# Worked Edits on a Nanobody Against a Histidine Phosphatase Family Protein

The target is a histidine phosphatase family protein from Weeksellaceae.

Target sequence: MKNLFLMRHAKSKWNENVSDQFRSITEIGEFKTKKIANYIHQNFELKFDKIFSSKAVRAKETSLLVKPILFPNQTIHIEDDLYTFSHYLLDKWIRNLDNELQNVLIFGHNPAFTDITNQLGNDMIYNLSTSGFVWIQFDSDDWKSIQKGKTIKIILPKEIK

Starting nanobody, the first reference, numbered sequentially along the chain: EVKLVESGGGLVQPGGSLRLSCAASGSLSSFISVGWYRQTPGKQRDLVADILDDGRTNYGDSVKGRFTISRDNTKNTVYLQMNSLKPEDTAVYYCYGIDSDENEYWGQGTQVTVSS

Co-folded model of the target and the binder:
Amino acid sequence: MKNLFLMRHAKSKWNENVSDQFRSITEIGEFKTKKIANYIHQNFELKFDKIFSSKAVRAKETSLLVKPILFPNQTIHIEDDLYTFSHYLLDKWIRNLDNELQNVLIFGHNPAFTDITNQLGNDMIYNLSTSGFVWIQFDSDDWKSIQKGKTIKIILPKEIK
Amino acid sequence: EVKLVESGGGLVQPGGSLRLSCAASGSLSSFISVGWYRQTPGKQRDLVADILDDGRTNYGDSVKGRFTISRDNTKNTVYLQMNSLKPEDTAVYYCYGIDSDENEYWGQGTQVTVSS
């Protein structure tokens, strides 16, 4: 049984003086991220074997906000290949995960995250908003051979008061 | 509103070459990623190539080594040089871009047919 958890990075600042990789998150993005993380902590007992993040500053910052709430004693692994907007490239990365890993959390980007949710899960969404969280479960022993899985939960900031 | 317009498709023999162009109606520099997908009837769109605002490029496995993506920000144009074309490269090729808010933009598509 494999579990894939996705969190799209928090809402980011518009700044024309830095390249995209270095754009940081907003105060409203911080608030919404902590709200989502606290909700997950209160409602689910999730355990992750490994946590990965895109190298983009906004994804790293989001992961660092979530860490003390959901995985305080675990390392965030920075992956250059998770800085992608293509679900094709993201799908390849997921299928190359170590099979010893059962429960994997990744922080990354749209449209790759929206599209991978629709490709690999059984609940269709129009858009995974910033700080949005997805849990997809696969009946497989092997990441490389995963088929369409079951979308266990999708949590969006606007759904939480 | 930004529009992406493809050109350069057509009929070519196996082993031949084509160069696709994608012109952006707005500034190409507003895109963090631009590139190409292709689609055959009844199948999903597959990544062909993309190029990021920092110059990093990515290619689909089936085209790596044969296709080259480039961008010219002064002309607001992205190019796909396709060499050593094969019948399995026959598809509609779509220009594709991602802005800083991670919104998608798609062109109308241009047909590439590789056939003797």

Every structure and every change in binding described here is computed by a model; none has been measured.

## D53Y + Y96F + E102F

Would you kindly tell me whether this variant, with one swap in CDR2 and two in CDR3, is a gain or a loss for binding?

Prediction: Seemingly a loss. In the reference, the binder's Glu102 forms salt bridges with target Arg8 and Arg58, and hydrogen bonds with His9, His109 and the backbone of Asn110. Asp53 lightly touches Ser19 and Asp20, and Tyr96 lightly touches Phe85 and Pro111. The variant has no reliable modelled placement. Phe102 cannot replace the lost charge, which may matter most, but the three swaps are not separated. The reference stays.

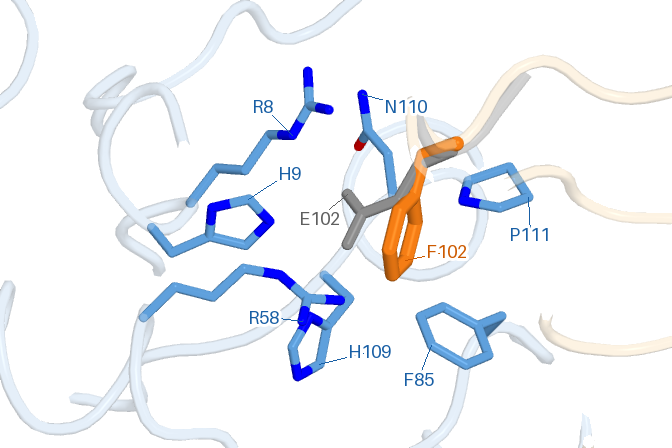
Close-up of E102F laid onto the earlier design's pose, with the old side chain gray, the new one orange and target residues Arg8, His9, Arg58, Phe85, His109, Asn110 and Pro111 blue. Each close-up shows one of several predicted models, with close polar atoms joined by dashes; some don't hold up in repeat predictions, and the text doesn't count them.

## S33V + D53Y + D101Y

Can you tell me, please, whether binding gets worse or better with this variant, which changes all three CDRs?

Prediction: Worse, most likely. Binder Ser33 has slight contact with target Phe85, Asp53 with Ser19 and Asp20, and Asp101 hydrogen-bonds to Arg8 through its own backbone. The model finds no dependable pose for the variant. Two of the new side chains are much larger, so crowding is a plausible cause, but nothing shows which swap does the harm. The reference is unchanged.

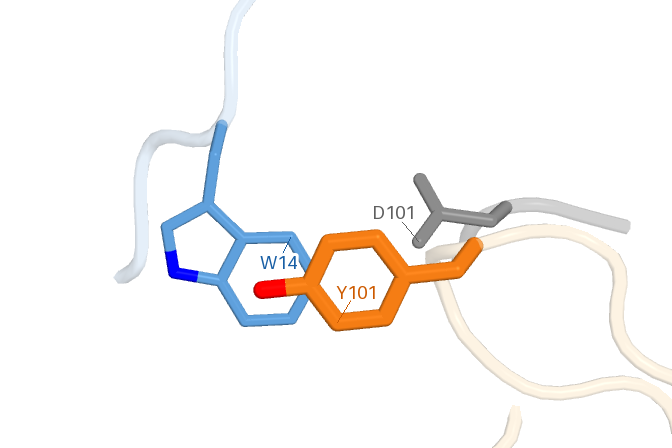
Close-up of D101Y laid onto the earlier design's pose, with target residue Trp14.

## I32G

Would I32G, in CDR1, be a gain or a loss for binding to the target?

Prediction: A gain, and a large one. Ile32 packs against target Asp20 and Phe85; Gly32 only grazes them and Tyr83. Nearby, binder Ser33 now packs on Phe85, and Asp53 packs on Ser19 and hydrogen-bonds to it, while Tyr37 loses its hydrogen bond to Ser86. Removing the bulky side chain probably lets its neighbours settle closer. I32G is carried forward in the new reference.

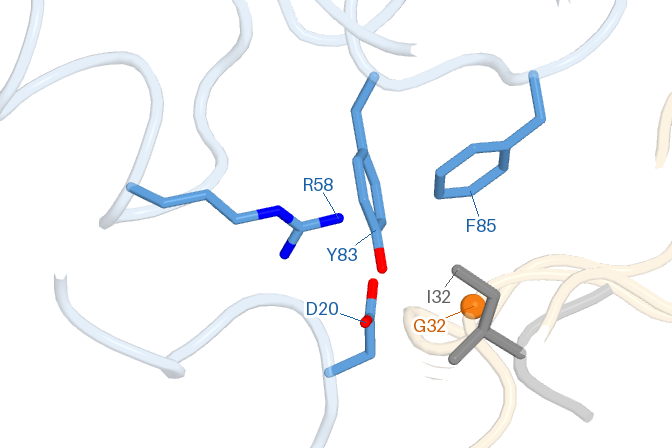
Close-up of I32G, with target residues Asp20, Arg58, Tyr83 and Phe85.

## F31R + D101T + E102G

Would you kindly tell me whether this variant, with one swap in CDR1 and two in CDR3, is a gain or a loss?

Prediction: Seemingly a loss, and a large one. Phe31 lightly touches target Asp20, Asp101 packs on Trp14 and holds Arg8 through its backbone, and Glu102 keeps its salt bridges with Arg8 and Arg58. No trustworthy pose emerges for the variant. Gly102 has no side chain to pair with those arginines, a likely contributor, though the blame cannot be divided. The reference stays.

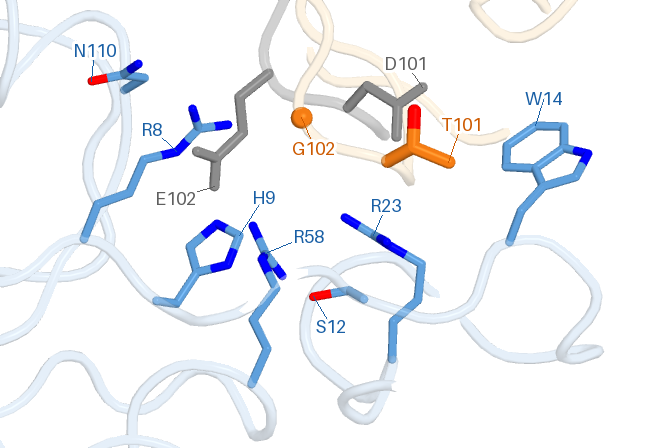
Close-up of E102G and D101T, with target residues Arg8, His9, Ser12, Trp14, Arg23, Arg58 and Asn110.

## D50W

Can you tell me, please, whether binding gets worse or better with D50W, in CDR2?

Prediction: Much worse, most likely. Asp50 makes only slight contact with target Ser86 and Leu89, so little is lost directly. Trp50 is far larger, and the model cannot place the variant with confidence; lack of room is the likeliest reason. The reference keeps Asp50.

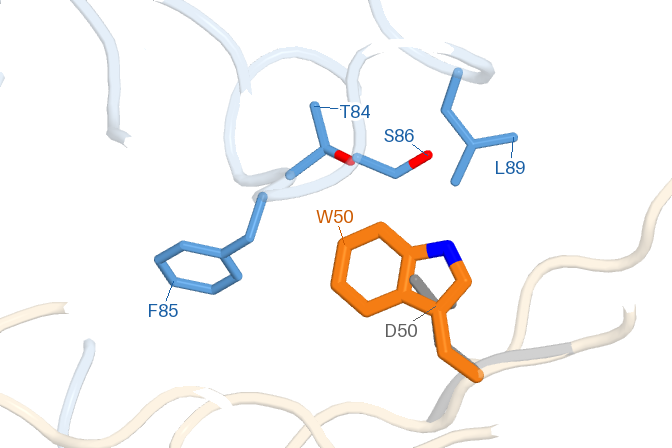
Close-up of D50W laid onto the earlier design's pose, with target residues Thr84, Phe85, Ser86 and Leu89.

## S100N

Would S100N, in CDR3, be a gain or a loss for binding to the target?

Prediction: A loss, and a large one. Ser100 packs on target Arg23 and hydrogen-bonds to it through its backbone. Asn100 also has a backbone, so that bond is not ruled out by chemistry, yet the variant's pose is uncertain. Asparagine's greater size may disturb the fit, but the contacts do not explain so large a drop. Ser100 remains in the reference.

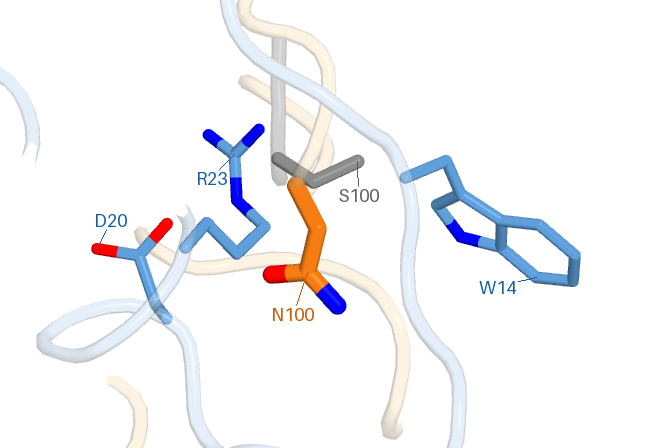
Close-up of S100N, with target residues Trp14, Asp20 and Arg23.

## G32D

Would you kindly tell me whether G32D, in CDR1, is a gain or a loss for binding, in your view?

Prediction: Seemingly a loss, and a large one. Gly32 lies lightly against target Asp20, Tyr83 and Phe85. Asp32 puts a side chain back into this close-fitting spot, and the model no longer settles on a pose. Added bulk probably hurts, and a negative charge near Asp20 is unlikely to help. The reference keeps Gly32.

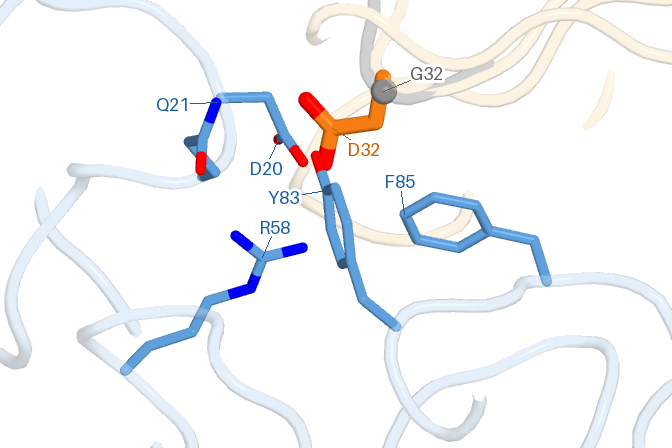
Close-up of G32D laid onto the earlier design's pose, with target residues Asp20, Gln21, Arg58, Tyr83 and Phe85.

## E104R

Can you tell me, please, whether binding gets worse or better with E104R, in CDR3?

Prediction: Better, most likely. Glu104 packs on target Pro111 but sits near Asp115, a like charge. Arg104 keeps the packing and forms a salt bridge with Asp115, while binder Ser100 loses its packing on Arg23. Turning a probable repulsion into an attraction is the natural reading. E104R joins I32G in the new reference.

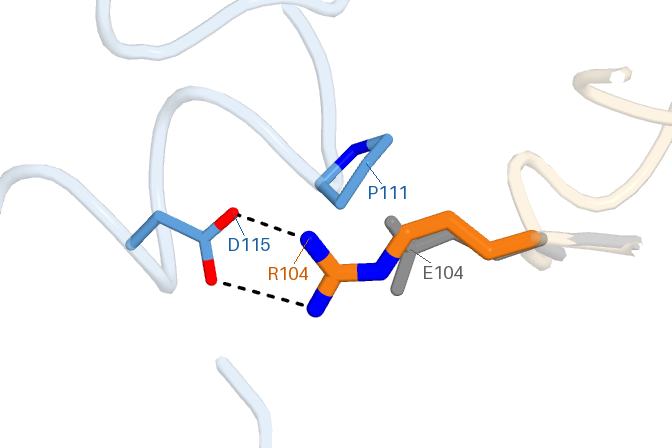
Close-up of E104R, with target residues Pro111 and Asp115.

## S33Y + D53L + D54S

Would this variant, with one swap in CDR1 and two in CDR2, be a gain or a loss for binding to the target?

Prediction: A loss, and a large one. Ser33 packs on target Phe85. Asp53 hydrogen-bonds to Ser19 and to the backbones of Asp20 and Gln21, and Asp54 has a salt bridge with Lys55. The variant's placement is unreliable. Leu53 cannot make side-chain hydrogen bonds and Ser54 carries no charge, so lost polar contacts may contribute, but the swaps are not isolated. The reference stays.

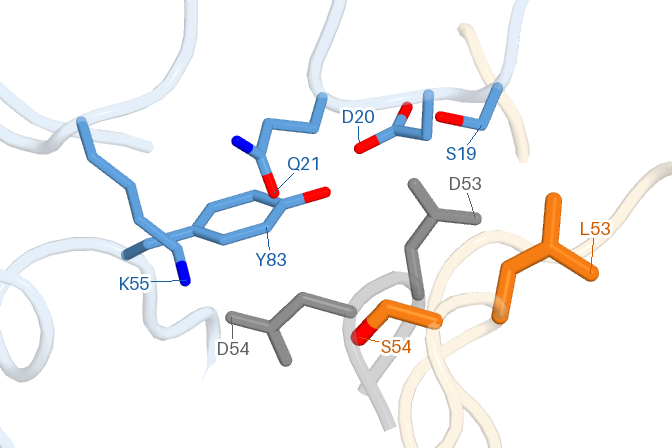
Close-up of D53L and D54S, with target residues Ser19, Asp20, Gln21, Lys55 and Tyr83.

## I98V

Would you kindly tell me whether I98V, in CDR3, is a gain or a loss for binding?

Prediction: Seemingly neither; a wash. Ile98 packs on target Phe85 and Pro111, and Val98 does the same. Both side chains are branched and nonpolar, which probably makes them interchangeable here. The swap is not carried forward, so the reference keeps Ile98.

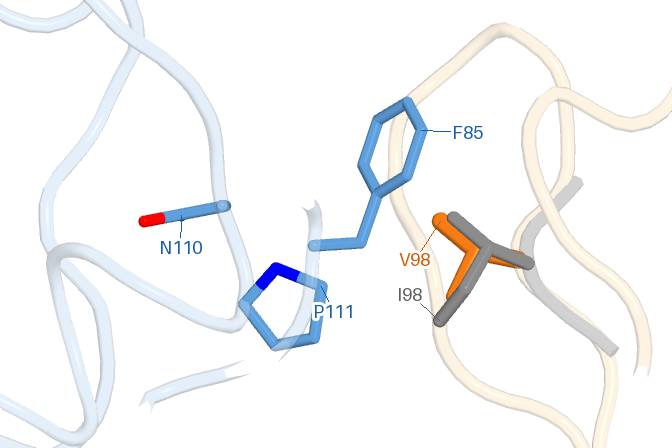
Close-up of I98V, with target residues Phe85, Asn110 and Pro111.

## D53S + Y96R + I98V

Can you tell me, please, whether binding gets worse or better with this variant, with one swap in CDR2 and two in CDR3?

Prediction: Better, most likely. Ser53 gives up Asp53's contacts with target Ser19, Asp20 and Gln21 for a hydrogen bond to Tyr83. Arg96 hydrogen-bonds to the backbone of Phe85, which Tyr96 only brushed. Val98 keeps its packing, and binder Leu52 now packs on Tyr83. Since I98V alone changes little, the gain probably comes from the other swaps or the combination. All three enter the new reference.

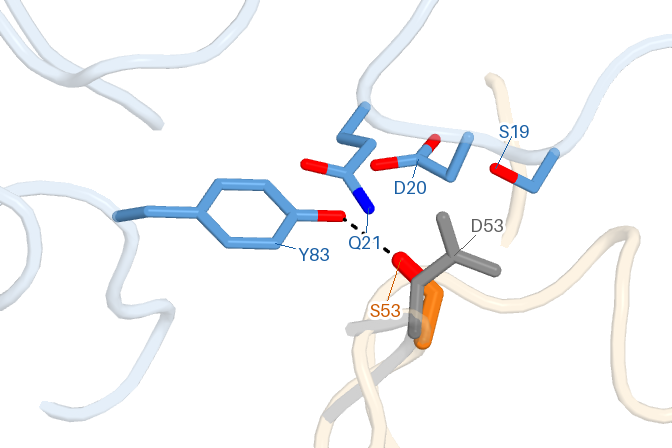
Close-up of D53S, with target residues Ser19, Asp20, Gln21 and Tyr83.

## G32E

Would G32E, in CDR1, be a gain or a loss for binding to the target?

Prediction: A loss. Glu32 gains a salt bridge with target Arg23 and packs on Asp20 and Phe85, but its charge matches that of nearby Asp20. Binder Asp54 also loses its packing on Tyr83. The new side chain seems to cost more in fit than its contacts repay. Gly32 stays in the reference.

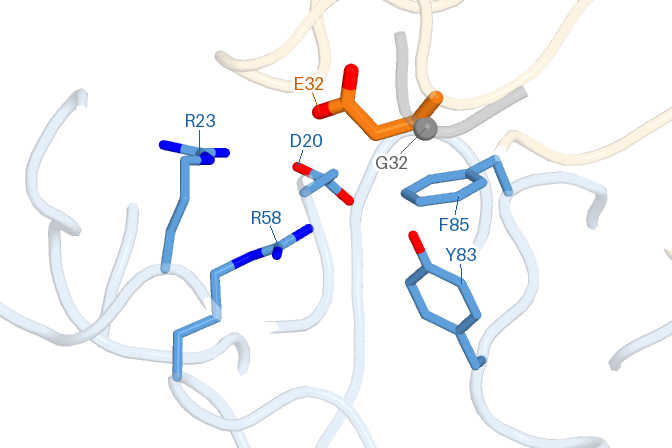
Close-up of G32E, with target residues Asp20, Arg23, Arg58, Tyr83 and Phe85.

## S33I

Would you kindly tell me whether S33I, in CDR1, is a gain or a loss for binding, in your view?

Prediction: Seemingly a loss, and a large one. Ile33 still packs on target Phe85, as Ser33 does. The losses are elsewhere: binder Leu47 no longer packs on Tyr88, Leu52 on Phe85, or Arg56 on Asp80. The larger side chain probably shifts its surroundings. The reference keeps Ser33.

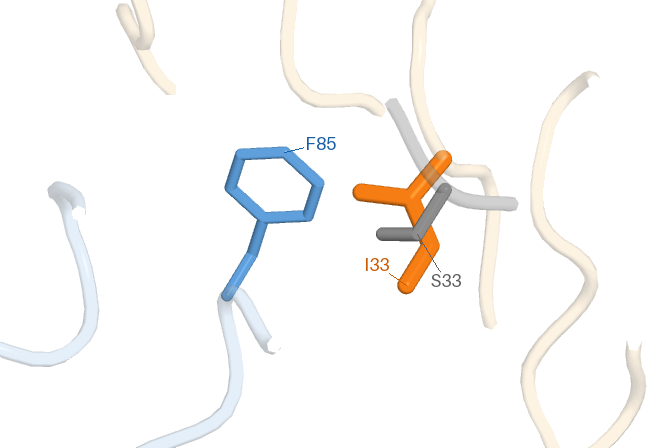
Close-up of S33I, with target residue Phe85.

## G32Y

Can you tell me, please, whether binding gets worse or better with G32Y, in CDR1?

Prediction: Much worse, most likely. Tyr32 gains hydrogen bonds to target Asp20 and Arg23 and packs on Asp20, Arg58 and Phe85. Yet binder Ser53 loses its hydrogen bond to Tyr83, Asp54 its packing there, and Arg56 its packing on Asp80. Bulk at this position again appears to outweigh the contacts it brings. The reference is unchanged.

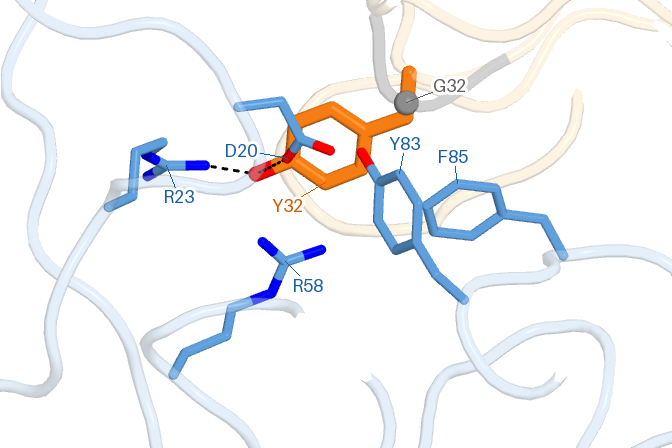
Close-up of G32Y, with target residues Asp20, Arg23, Arg58, Tyr83 and Phe85.

## L52E

Would L52E, in CDR2, be a gain or a loss for binding to the target?

Prediction: A loss. Leu52 packs on target Tyr83 and Phe85; Glu52 only skims them, along with Thr84 and Leu89. Binder Arg56 also loses its packing on Asp80. A charged side chain probably suits this largely nonpolar patch poorly. Leu52 stays.

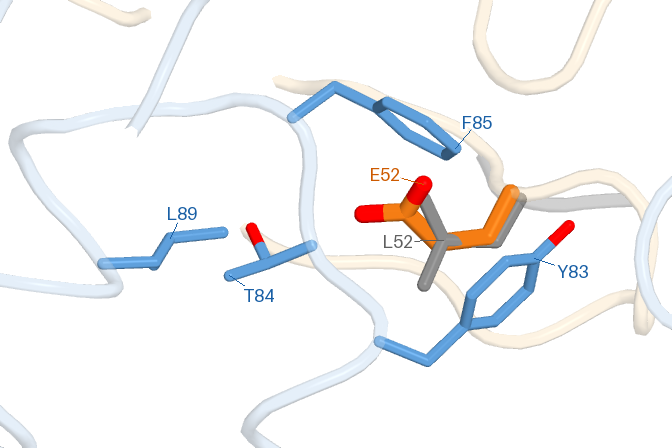
Close-up of L52E, with target residues Tyr83, Thr84, Phe85 and Leu89.

## The Final Design

The last reference is the best design overall, predicted to bind far better than the start. It carries I32G + D53S + Y96R + I98V + E104R.

Final nanobody sequence: EVKLVESGGGLVQPGGSLRLSCAASGSLSSFGSVGWYRQTPGKQRDLVADILSDGRTNYGDSVKGRFTISRDNTKNTVYLQMNSLKPEDTAVYYCRGVDSDENRYWGQGTQVTVSS

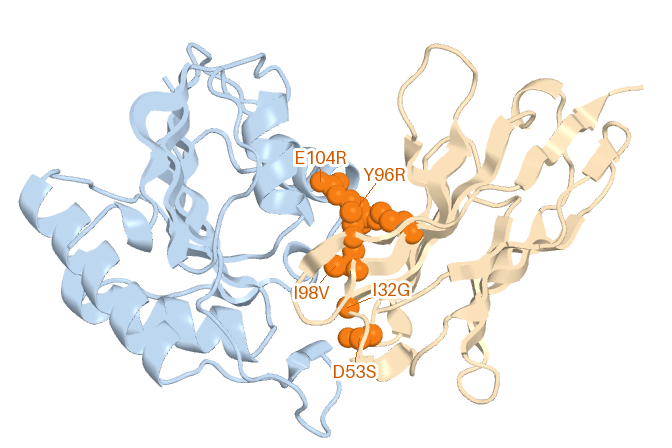
The whole final complex, with the target pale blue, the binder pale orange and the side chains that differ from the start shown as orange spheres.

## What This Target Wants from a Binder

The predictions favor a slim CDR1 facing target Asp20 and Phe85. Glycine at binder position 32 outranks isoleucine, aspartate, glutamate and tyrosine, even when the larger residues add contacts. Serine suits position 33: isoleucine alone is much worse, and valine and tyrosine appear only in losing groups.

In CDR2, they favor a nonpolar residue at 52, against Tyr83 and Phe85, and no tryptophan at 50. Serine at 53 and arginine at 96, in CDR3, belong to a winning group, so their separate worth is unproven. Asp54, paired with Lys55, looks worth keeping, though its only replacement came alongside other swaps.

In CDR3, position 98 accepts isoleucine or valine against Phe85 and Pro111, and Ser100 is best left alone. Glu102 appears to anchor Arg8 and Arg58; both variants that remove it lose, though always with other swaps. The clearest charge lesson is at 104, where arginine facing Asp115 is favored over glutamate. Overall, the predictions favor matching opposite charges at the rim and avoiding added bulk where the fit is already close.